# A minibinder against the Phe91 face of Ala-tRNA(Pro) hydrolase

A phenylalanine on a strand sits at the centre of this site, with leucines nearby and lysines and arginines around the rim. The target is Ala-tRNA(Pro) hydrolase from Celerinatantimonas, possibly a single domain of it, and the binder has 82 residues. All structures and binding outcomes here come from computer prediction, and none is measured.

Target sequence: MNQYDPFLEKRQCIAGALATLNISYQCYQHPPLANCHQADELSLVREGTRIKTLFLQDNPGKRHFLLVVPGHIHVDLKQLAKNNLTKRLGFASARRLHKYLNLTPGSVSPLGVIFDKDQKVELWIEQNLWQDAKALQCHPGDNRQTWVIDKNDLERFFHWSDHEFKLVSLNE

Starting binder: MSLEEIIVKAVIKLFEDLGMSAENAEKAADDFVNNEVEYSEFLAELEYAKEMADEEDPEELVEIQLDAFFIDDYEELLERYS

Structure prediction before any mutation:
């Protein structure tokens, strides 16, 4: 009995969805990475574009957003809200992250949209990231692994999960 | 003003705005910062927010993140401190 990996079921669900879509990925194992700064310092993954993913909500807590940006971009949440005509934005709680995306802090990833079965989370991708990237470095719900996935395959994955993404400008 | 003082002041304001009396809001804020588990969870979420996004006003950031932290507990908190 060796089933004490708390992330195994999540990884298997994501891998199963990718397999159903015939999507290949490169898998890298590494120590737990809490943020992109740690990933850069270790130079552990050399392919694909490094991203960070933010789980946000508006002030009333009625809308939730999964924002994908280049790994080293600092996001001005006030400007983002203004550009997208939303109410004030902040980070959603760890409890809501788990509820909506079945993820934990440090492992937020666009691959988590498969757990949002009711499409309660709006997927936003920074426009220059999407334009310029060939593949993205994504956590599979587990910050000890990085899966590098072609962006066209990711687009199929998002669509398959009923998530139409919006390209957004951070606009500095 | 220390970070804890900023947090206590913001919690009191949040709970008064939700309808708690000043006395009950002060008690709830004191209970929050002395709940080692809950308070450390909030502090970790606050630090994460500071790392991931630009915020120039620390008091405003605390207010936003406290609201997000407590938003699903407002009815329970109002009952507990009524």
């Amino acid at each position: 009995m060796n089933q004490y990996d708390p992330f195994l079921e999540k990884r298997q669900c994501i891998a199963g969805a990718l397999a159903t879509l015939n999507i290949s990925y490169q898998c890298y194992q590494h120590p737990p990475l809490a943020n992109c700064h740690q990933a850069d310092e270790l130079s552990l993954v050399r392919e694909g574009t490094r991203i960070k993913t933010l789980f946000l909500q508006d002030n009333p807590g009625k809308r939730h957003f999964l924002l994908v940006v280049p790994g080293h971009i600092h996001v001005d949440l006030k400007q983002l809200a203004k550009n997208n005509l939303t109410k004030r934005l902040g980070f959603a709680s760890a409890r809501r992250l788990h509820k909506y995306l079945n993820l934990t802090p440090g492992s937020v990833s666009p691959l988590g949209v498969i757990f949002d079965k009711d499409q309660k989370v709006e997927l936003w991708i920074e426009q220059n990231l999407w334009q310029d990237a060939k593949a993205l470095q994504c956590h599979p719900g587990d910050n000890r692994q990085t899966w590098v996935i072609d962006k066209n395959d990711l687009e199929r994955f998002f669509h398959w999960s009923d998530h139409e993404f919006k390209l957004v400008s951070l606009n500095e | 003003m220390s970070l804890e003082e900023i947090i206590v002041k913001a919690v009191i304001k949040l709970f008064e705005d939700l309808g708690m009396s000043a006395e009950n809001a002060e008690k709830a804020a004191d209970d929050f910062v002395n709940n080692e588990v809950e308070y450390s969870e909030f502090l970790a979420e606050l630090e994460y927010a500071k790392e991931m996004a630009d915020e120039e006003d620390p008091e405003e950031l605390v207010e936003i993140q406290l609201d997000a932290f407590f938003i699903d507990d407002y009815e329970e908190l109002l009952e507990r401190y009524s």

At the start, binder Tyr48, Ala49, Met52, Ala53 and Gln65 surround that phenylalanine, target Phe91. Every swap is made in the binder, and each mutant is built on and compared with the template, the best design so far.

## Helix 4 and the preceding loop

The first mutant takes glutamate 60 to leucine and phenylalanine 69 to histidine. Its predicted affinity is far lower, and the starting design stays the template. Glu60 forms salt bridges with target Lys78 and Arg88, which leucine cannot make, while Phe69 has no steady target contact. The mutant finds no reliable docking position, so its contacts cannot separate the swaps.

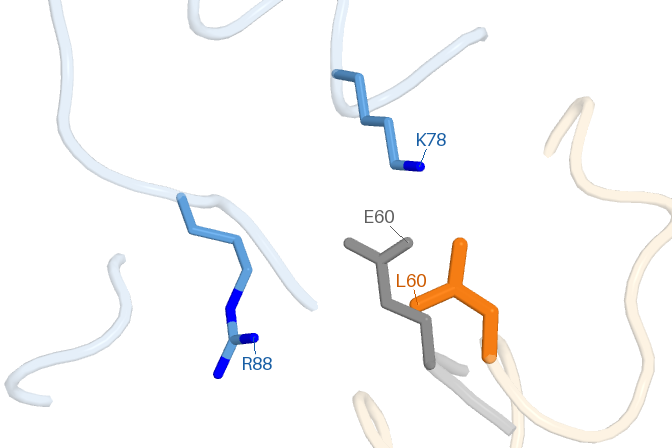
Glutamate 60 to leucine near target Lys78 and Arg88, with the old side chain in gray, the new in orange and target residues in blue. Here and below, any dashes link polar atoms that lie close in one sampled model; some don't hold up in repeat predictions, and the text doesn't count them.

Swapping leucine 61 to phenylalanine is predicted to improve binding, and this mutant becomes the template. Neither side chain touches the target consistently, although binder Glu45 now packs against target Ala94. The ring may settle the binder's own packing, but the contacts offer no direct explanation.

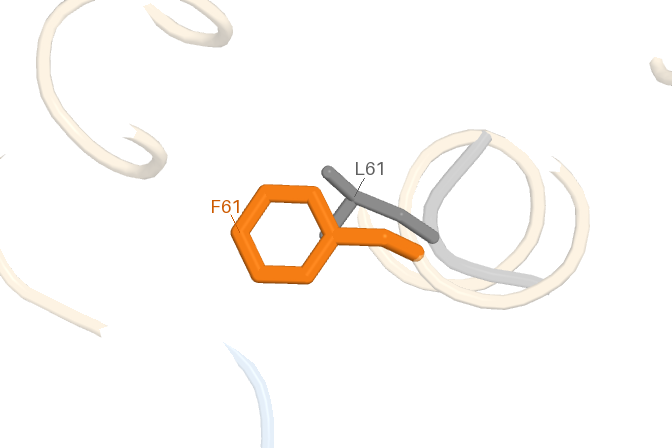
Leucine 61 to phenylalanine, with no target residue close enough to draw.

With aspartate 54 to tyrosine and isoleucine 71 to aspartate, the mutant underperforms badly in silico and is dropped. Tyr54 keeps the backbone hydrogen bond to target Val75 but gives up aspartate's contacts with target His74 and Asp76. Binder Glu51 and Met52 also lose backbone bonds to this loop. Asp71 gains a salt bridge with target Arg96, which may not make up for the loosened loop.

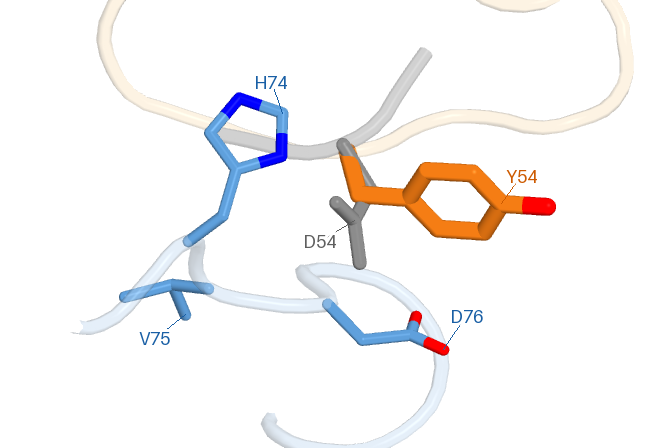
Aspartate 54 to tyrosine beside target His74, Val75 and Asp76.

## Around target Phe91

Changing isoleucine 64 to glutamate and alanine 68 to tyrosine ranks far worse, leaving the template as it is. Glu64 trades packing on target Arg88 for a salt bridge, and Tyr68 reaches target Gln57 and Gly90. However, binder Glu60 loses its own bridge to Arg88, and binder Gln65 its hydrogen bond to the Phe91 backbone. The new contacts seem to displace established ones.

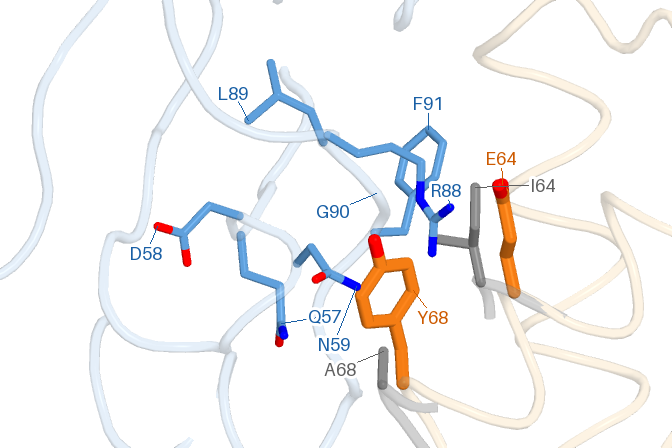
Isoleucine 64 to glutamate and alanine 68 to tyrosine, with target Gln57, Arg88, Gly90 and Phe91.

The next mutant combines glutamate 45 to threonine with isoleucine 64 to glutamine. Predicted affinity is much lower, and neither swap is kept. Glu45 packs on target Ala94 and hydrogen-bonds to its backbone, whereas the shorter threonine makes no lasting contact. Gln64 still lies against target Arg88 and adds Gly90 packing and a bond to the Phe91 backbone. The lost Ala94 contact is one possible cause.

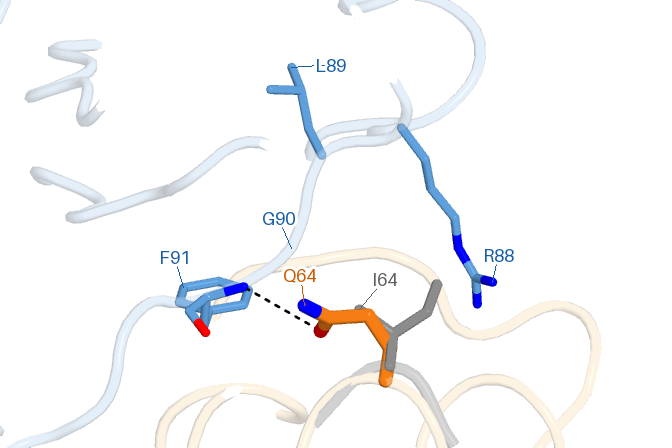
Isoleucine 64 to glutamine near target Arg88, Gly90 and Phe91.

Together, alanine 49 to glutamine and alanine 53 to leucine are predicted to impair binding severely and are discarded. Both alanines rest on target Phe91, and Ala53 also on Leu77. The mutant has no dependable placement on the target, so crowding by the longer side chains is only an inference.

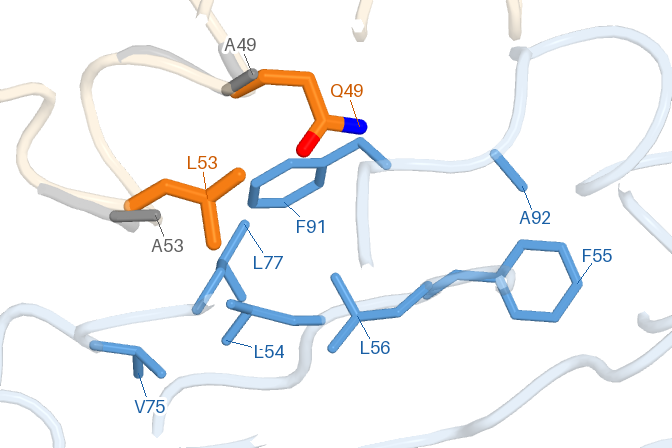
Alanine 49 to glutamine and alanine 53 to leucine, overlaid on the template's pose near target Leu77 and Phe91.

A mutant with methionine 52 to asparagine and aspartate 54 to isoleucine outperforms the template in silico and replaces it. Asn52 preserves methionine's packing on target Lys52, Leu54 and Phe91 and adds a hydrogen bond to Lys52. Ile54 gives up a hydrogen bond to target His74 but lies along His74, Val75 and Asp76, removing a negative charge from beside Asp76. Binder Glu56 also gains a salt bridge with target Lys78. Either swap could supply the gain.

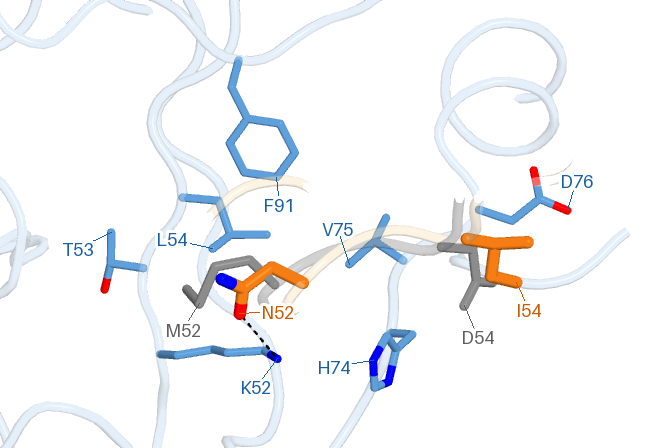
Methionine 52 to asparagine and aspartate 54 to isoleucine, with target Lys52, Leu54, His74, Val75, Asp76 and Phe91.

For alanine 53 to valine with aspartate 67 to asparagine, predicted affinity is higher, and both enter the template. Valine covers target Leu77 and Phe91 as alanine does, with more nonpolar surface. Asp67 only grazes target Asn59, while Asn67, whose amide can donate hydrogen bonds, binds its side chain and backbone. Binder Phe61 now meets Leu77, and the Glu56 salt bridge disappears. The credit belongs to the pair.

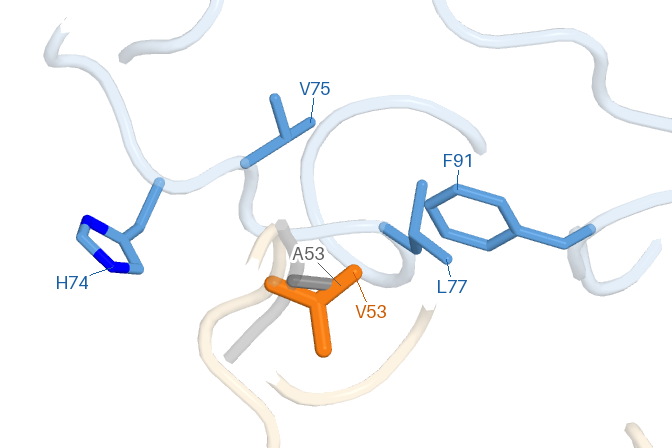
Alanine 53 to valine near target Leu77 and Phe91.

## The charged rim and neighbouring strand

Taking glutamate 45 to methionine and aspartate 72 to tyrosine ranks much worse, and the template stands. Met45 shifts from target Ala94 to Ser93. Tyr72 packs on target Gly61 and Arg96 and hydrogen-bonds to Gly61 and His64, but forfeits aspartate's salt bridge with Arg96. The added contacts apparently cannot replace those lost.

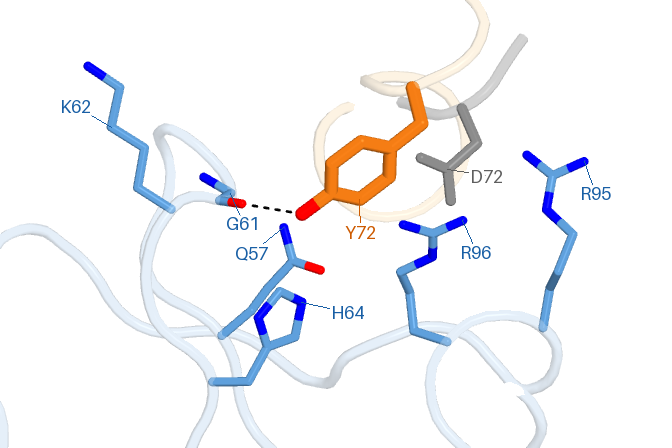
Aspartate 72 to tyrosine among target Gly61, His64 and Arg96.

On its own, glutamate 60 to glutamine leaves predicted affinity about level and is not adopted. The salt bridges with target Lys78 and Arg88 give way to marginal contact. They therefore look dispensable in this template, so their loss alone may not explain the first mutant.

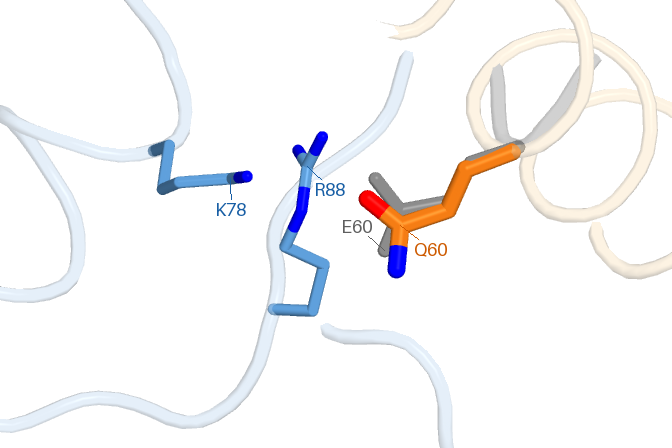
Glutamate 60 to glutamine facing target Lys78 and Arg88.

Isoleucine 54 to glutamine, paired with glutamine 65 to tyrosine, underperforms in silico and is set aside. Gln54 retains target Val75 and Asp76 but, like tyrosine there, leaves His74. Tyr65 packs on target Phe91 without glutamine's hydrogen bond to its backbone. Either loss could matter.

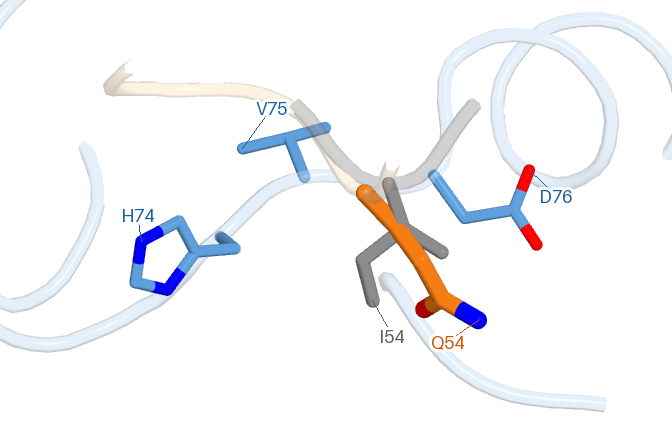
Isoleucine 54 to glutamine beside target His74, Val75 and Asp76.

The mutant carrying isoleucine 64 to tyrosine and glutamine 65 to phenylalanine has far lower predicted affinity and goes no further. Tyr64 adds target Asn59 to the existing Arg88 contact. Phe65 touches target Phe91, but its ring cannot hydrogen-bond to the backbone. Binder Glu56 also approaches the like-charged target Asp76, suggesting a shifted fit.

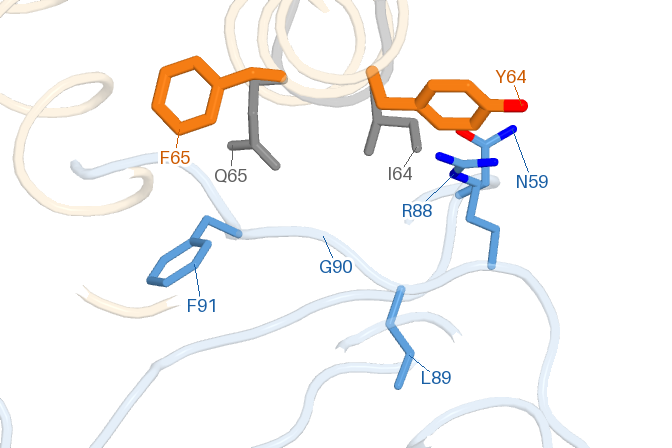
Isoleucine 64 to tyrosine and glutamine 65 to phenylalanine, with target Asn59, Arg88 and Phe91.

Swapping alanine 68 to isoleucine and aspartate 73 to glutamate is predicted to impair binding, so the template holds. Ala68 scarcely reaches the target, whereas Ile68 presses on target Gln57, Gly90, Phe91 and Ala92. Glu73 keeps the salt bridge with target Arg95. Extra bulk at 68 may hold the helix away, though that swap is not tested alone.

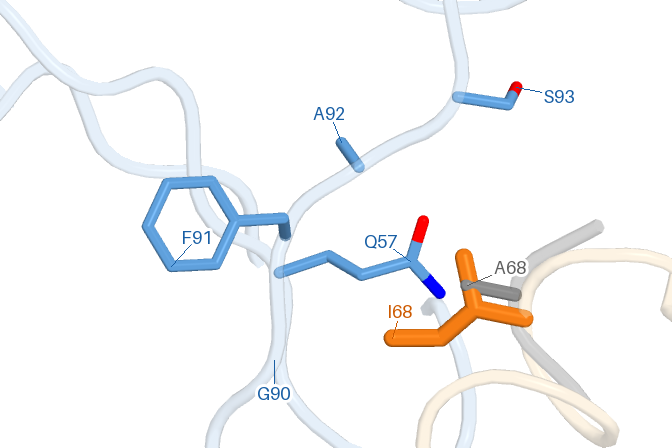
Alanine 68 to isoleucine against target Gln57, Gly90, Phe91 and Ala92.

A mutant with only glutamate 55 to lysine ranks about the same and is not carried forward. Glu55 brushes target Lys78, while Lys55 packs and forms a salt bridge with target Asp76. Such a peripheral charge pair may gain little over contact with water.

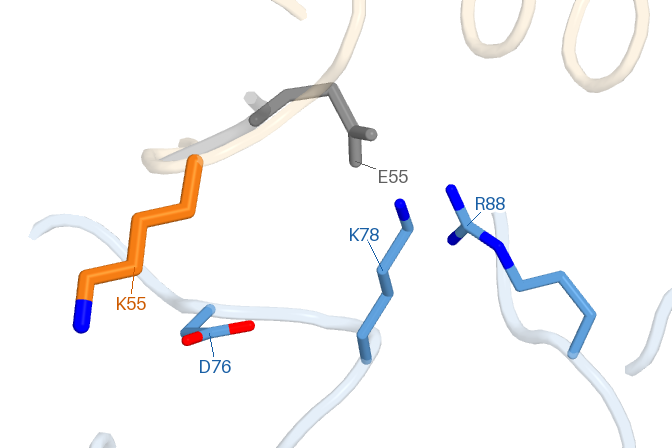
Glutamate 55 to lysine near target Asp76 and Lys78.

Changing isoleucine 71 to methionine makes no clear difference in silico, and the template keeps isoleucine. The flexible methionine turns glancing contacts with target Pro60, Gly61 and Arg96 into steady packing. Binder Phe61 loses target Leu77 here, as in several lower-ranking mutants, so that loss alone probably does not explain them.

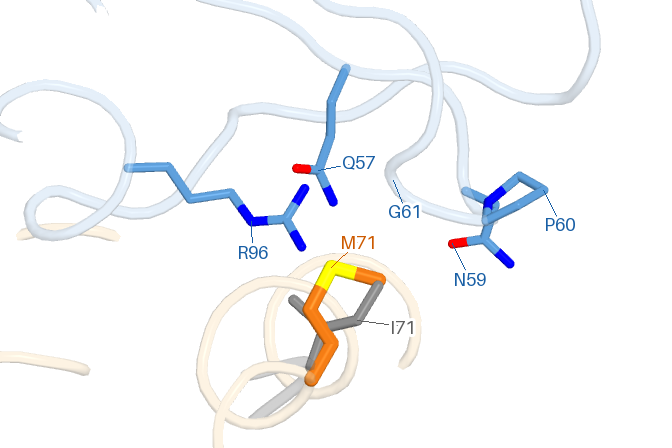
Isoleucine 71 to methionine beside target Pro60, Gly61 and Arg96.

With valine 53 to tyrosine and alanine 68 to serine, predicted affinity is lower, and both swaps are dropped. Tyr53 only skims target Leu77 and Phe91, where valine packs steadily, suggesting that the ring does not fit. Ser68 adds a hydrogen bond to the Phe91 backbone without rescuing the pair.

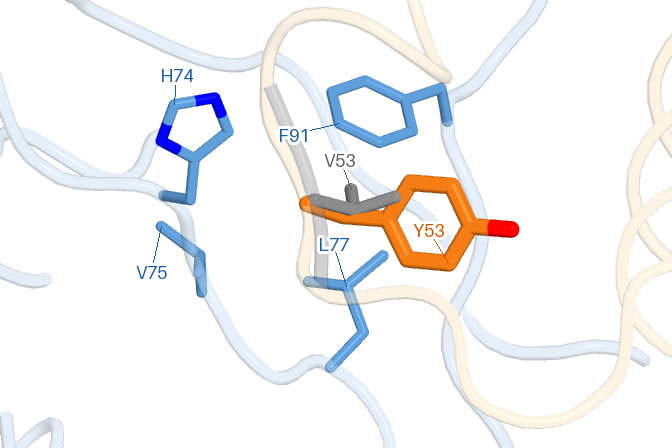
Valine 53 to tyrosine near target Leu77 and Phe91.

Combining glutamate 60 to aspartate with glutamine 65 to arginine ranks worse, and the template is unchanged. Asp60 keeps the bridges to target Lys78 and Arg88, and Arg65 keeps the packing and backbone bond at target Phe91. These contacts do not explain the drop, although binder Glu56 again drifts toward target Asp76.

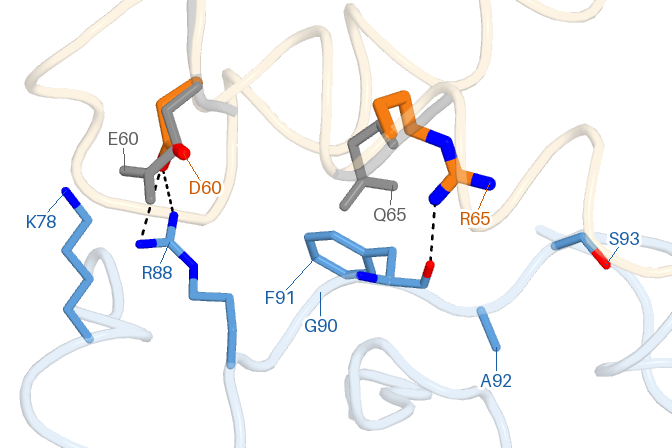
Glutamate 60 to aspartate and glutamine 65 to arginine, with target Lys78, Arg88 and Phe91.

## The whole interface

The best design carries Asn52, Val53, Ile54, Phe61 and Asn67. It ranks far better than the start, and its interface is predicted with confidence.

Final binder: MSLEEIIVKAVIKLFEDLGMSAENAEKAADDFVNNEVEYSEFLAELEYAKENVIEEDPEEFVEIQLNAFFIDDYEELLERYS

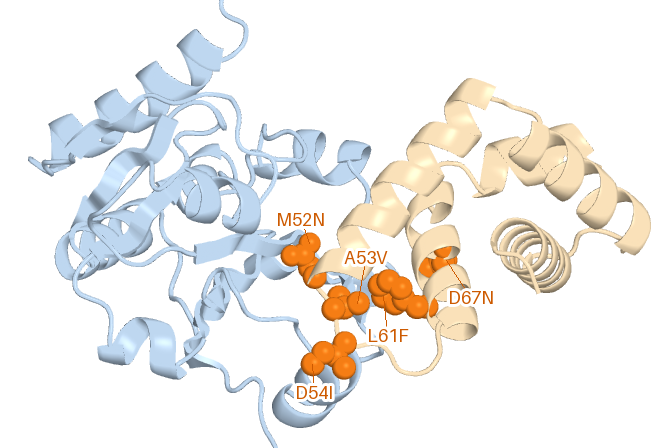
The final complex, with the target in pale blue, the binder in pale orange and side chains that differ from the start as orange spheres.

The predictions favor a close fit around target Phe91 and Leu77, built from binder Tyr48, a small Ala49, a compact nonpolar Val53 and Phe61. They favor neutral amides where hydrogen bonds are available: binder Asn52 at target Lys52, Gln65 at the Phe91 backbone and Asn67 at Asn59. Along the target loop from His74 to Asp76, they favor intact backbone bonds and an uncharged, branched residue at binder position 54.

At the rim, the preferred design keeps binder Glu45 on target Ala94, Ile64 on Arg88, and the acidic Asp72 and Asp73 opposite Arg96 and Arg95. Binder positions 55, 60 and 71 each tolerate a swap without predicted gain. The predictions discourage bulky side chains at binder positions 49, 53 and 68, aromatic rings at 54, 64 and 65, and new contacts that displace existing ones, although these warnings all rest on paired swaps.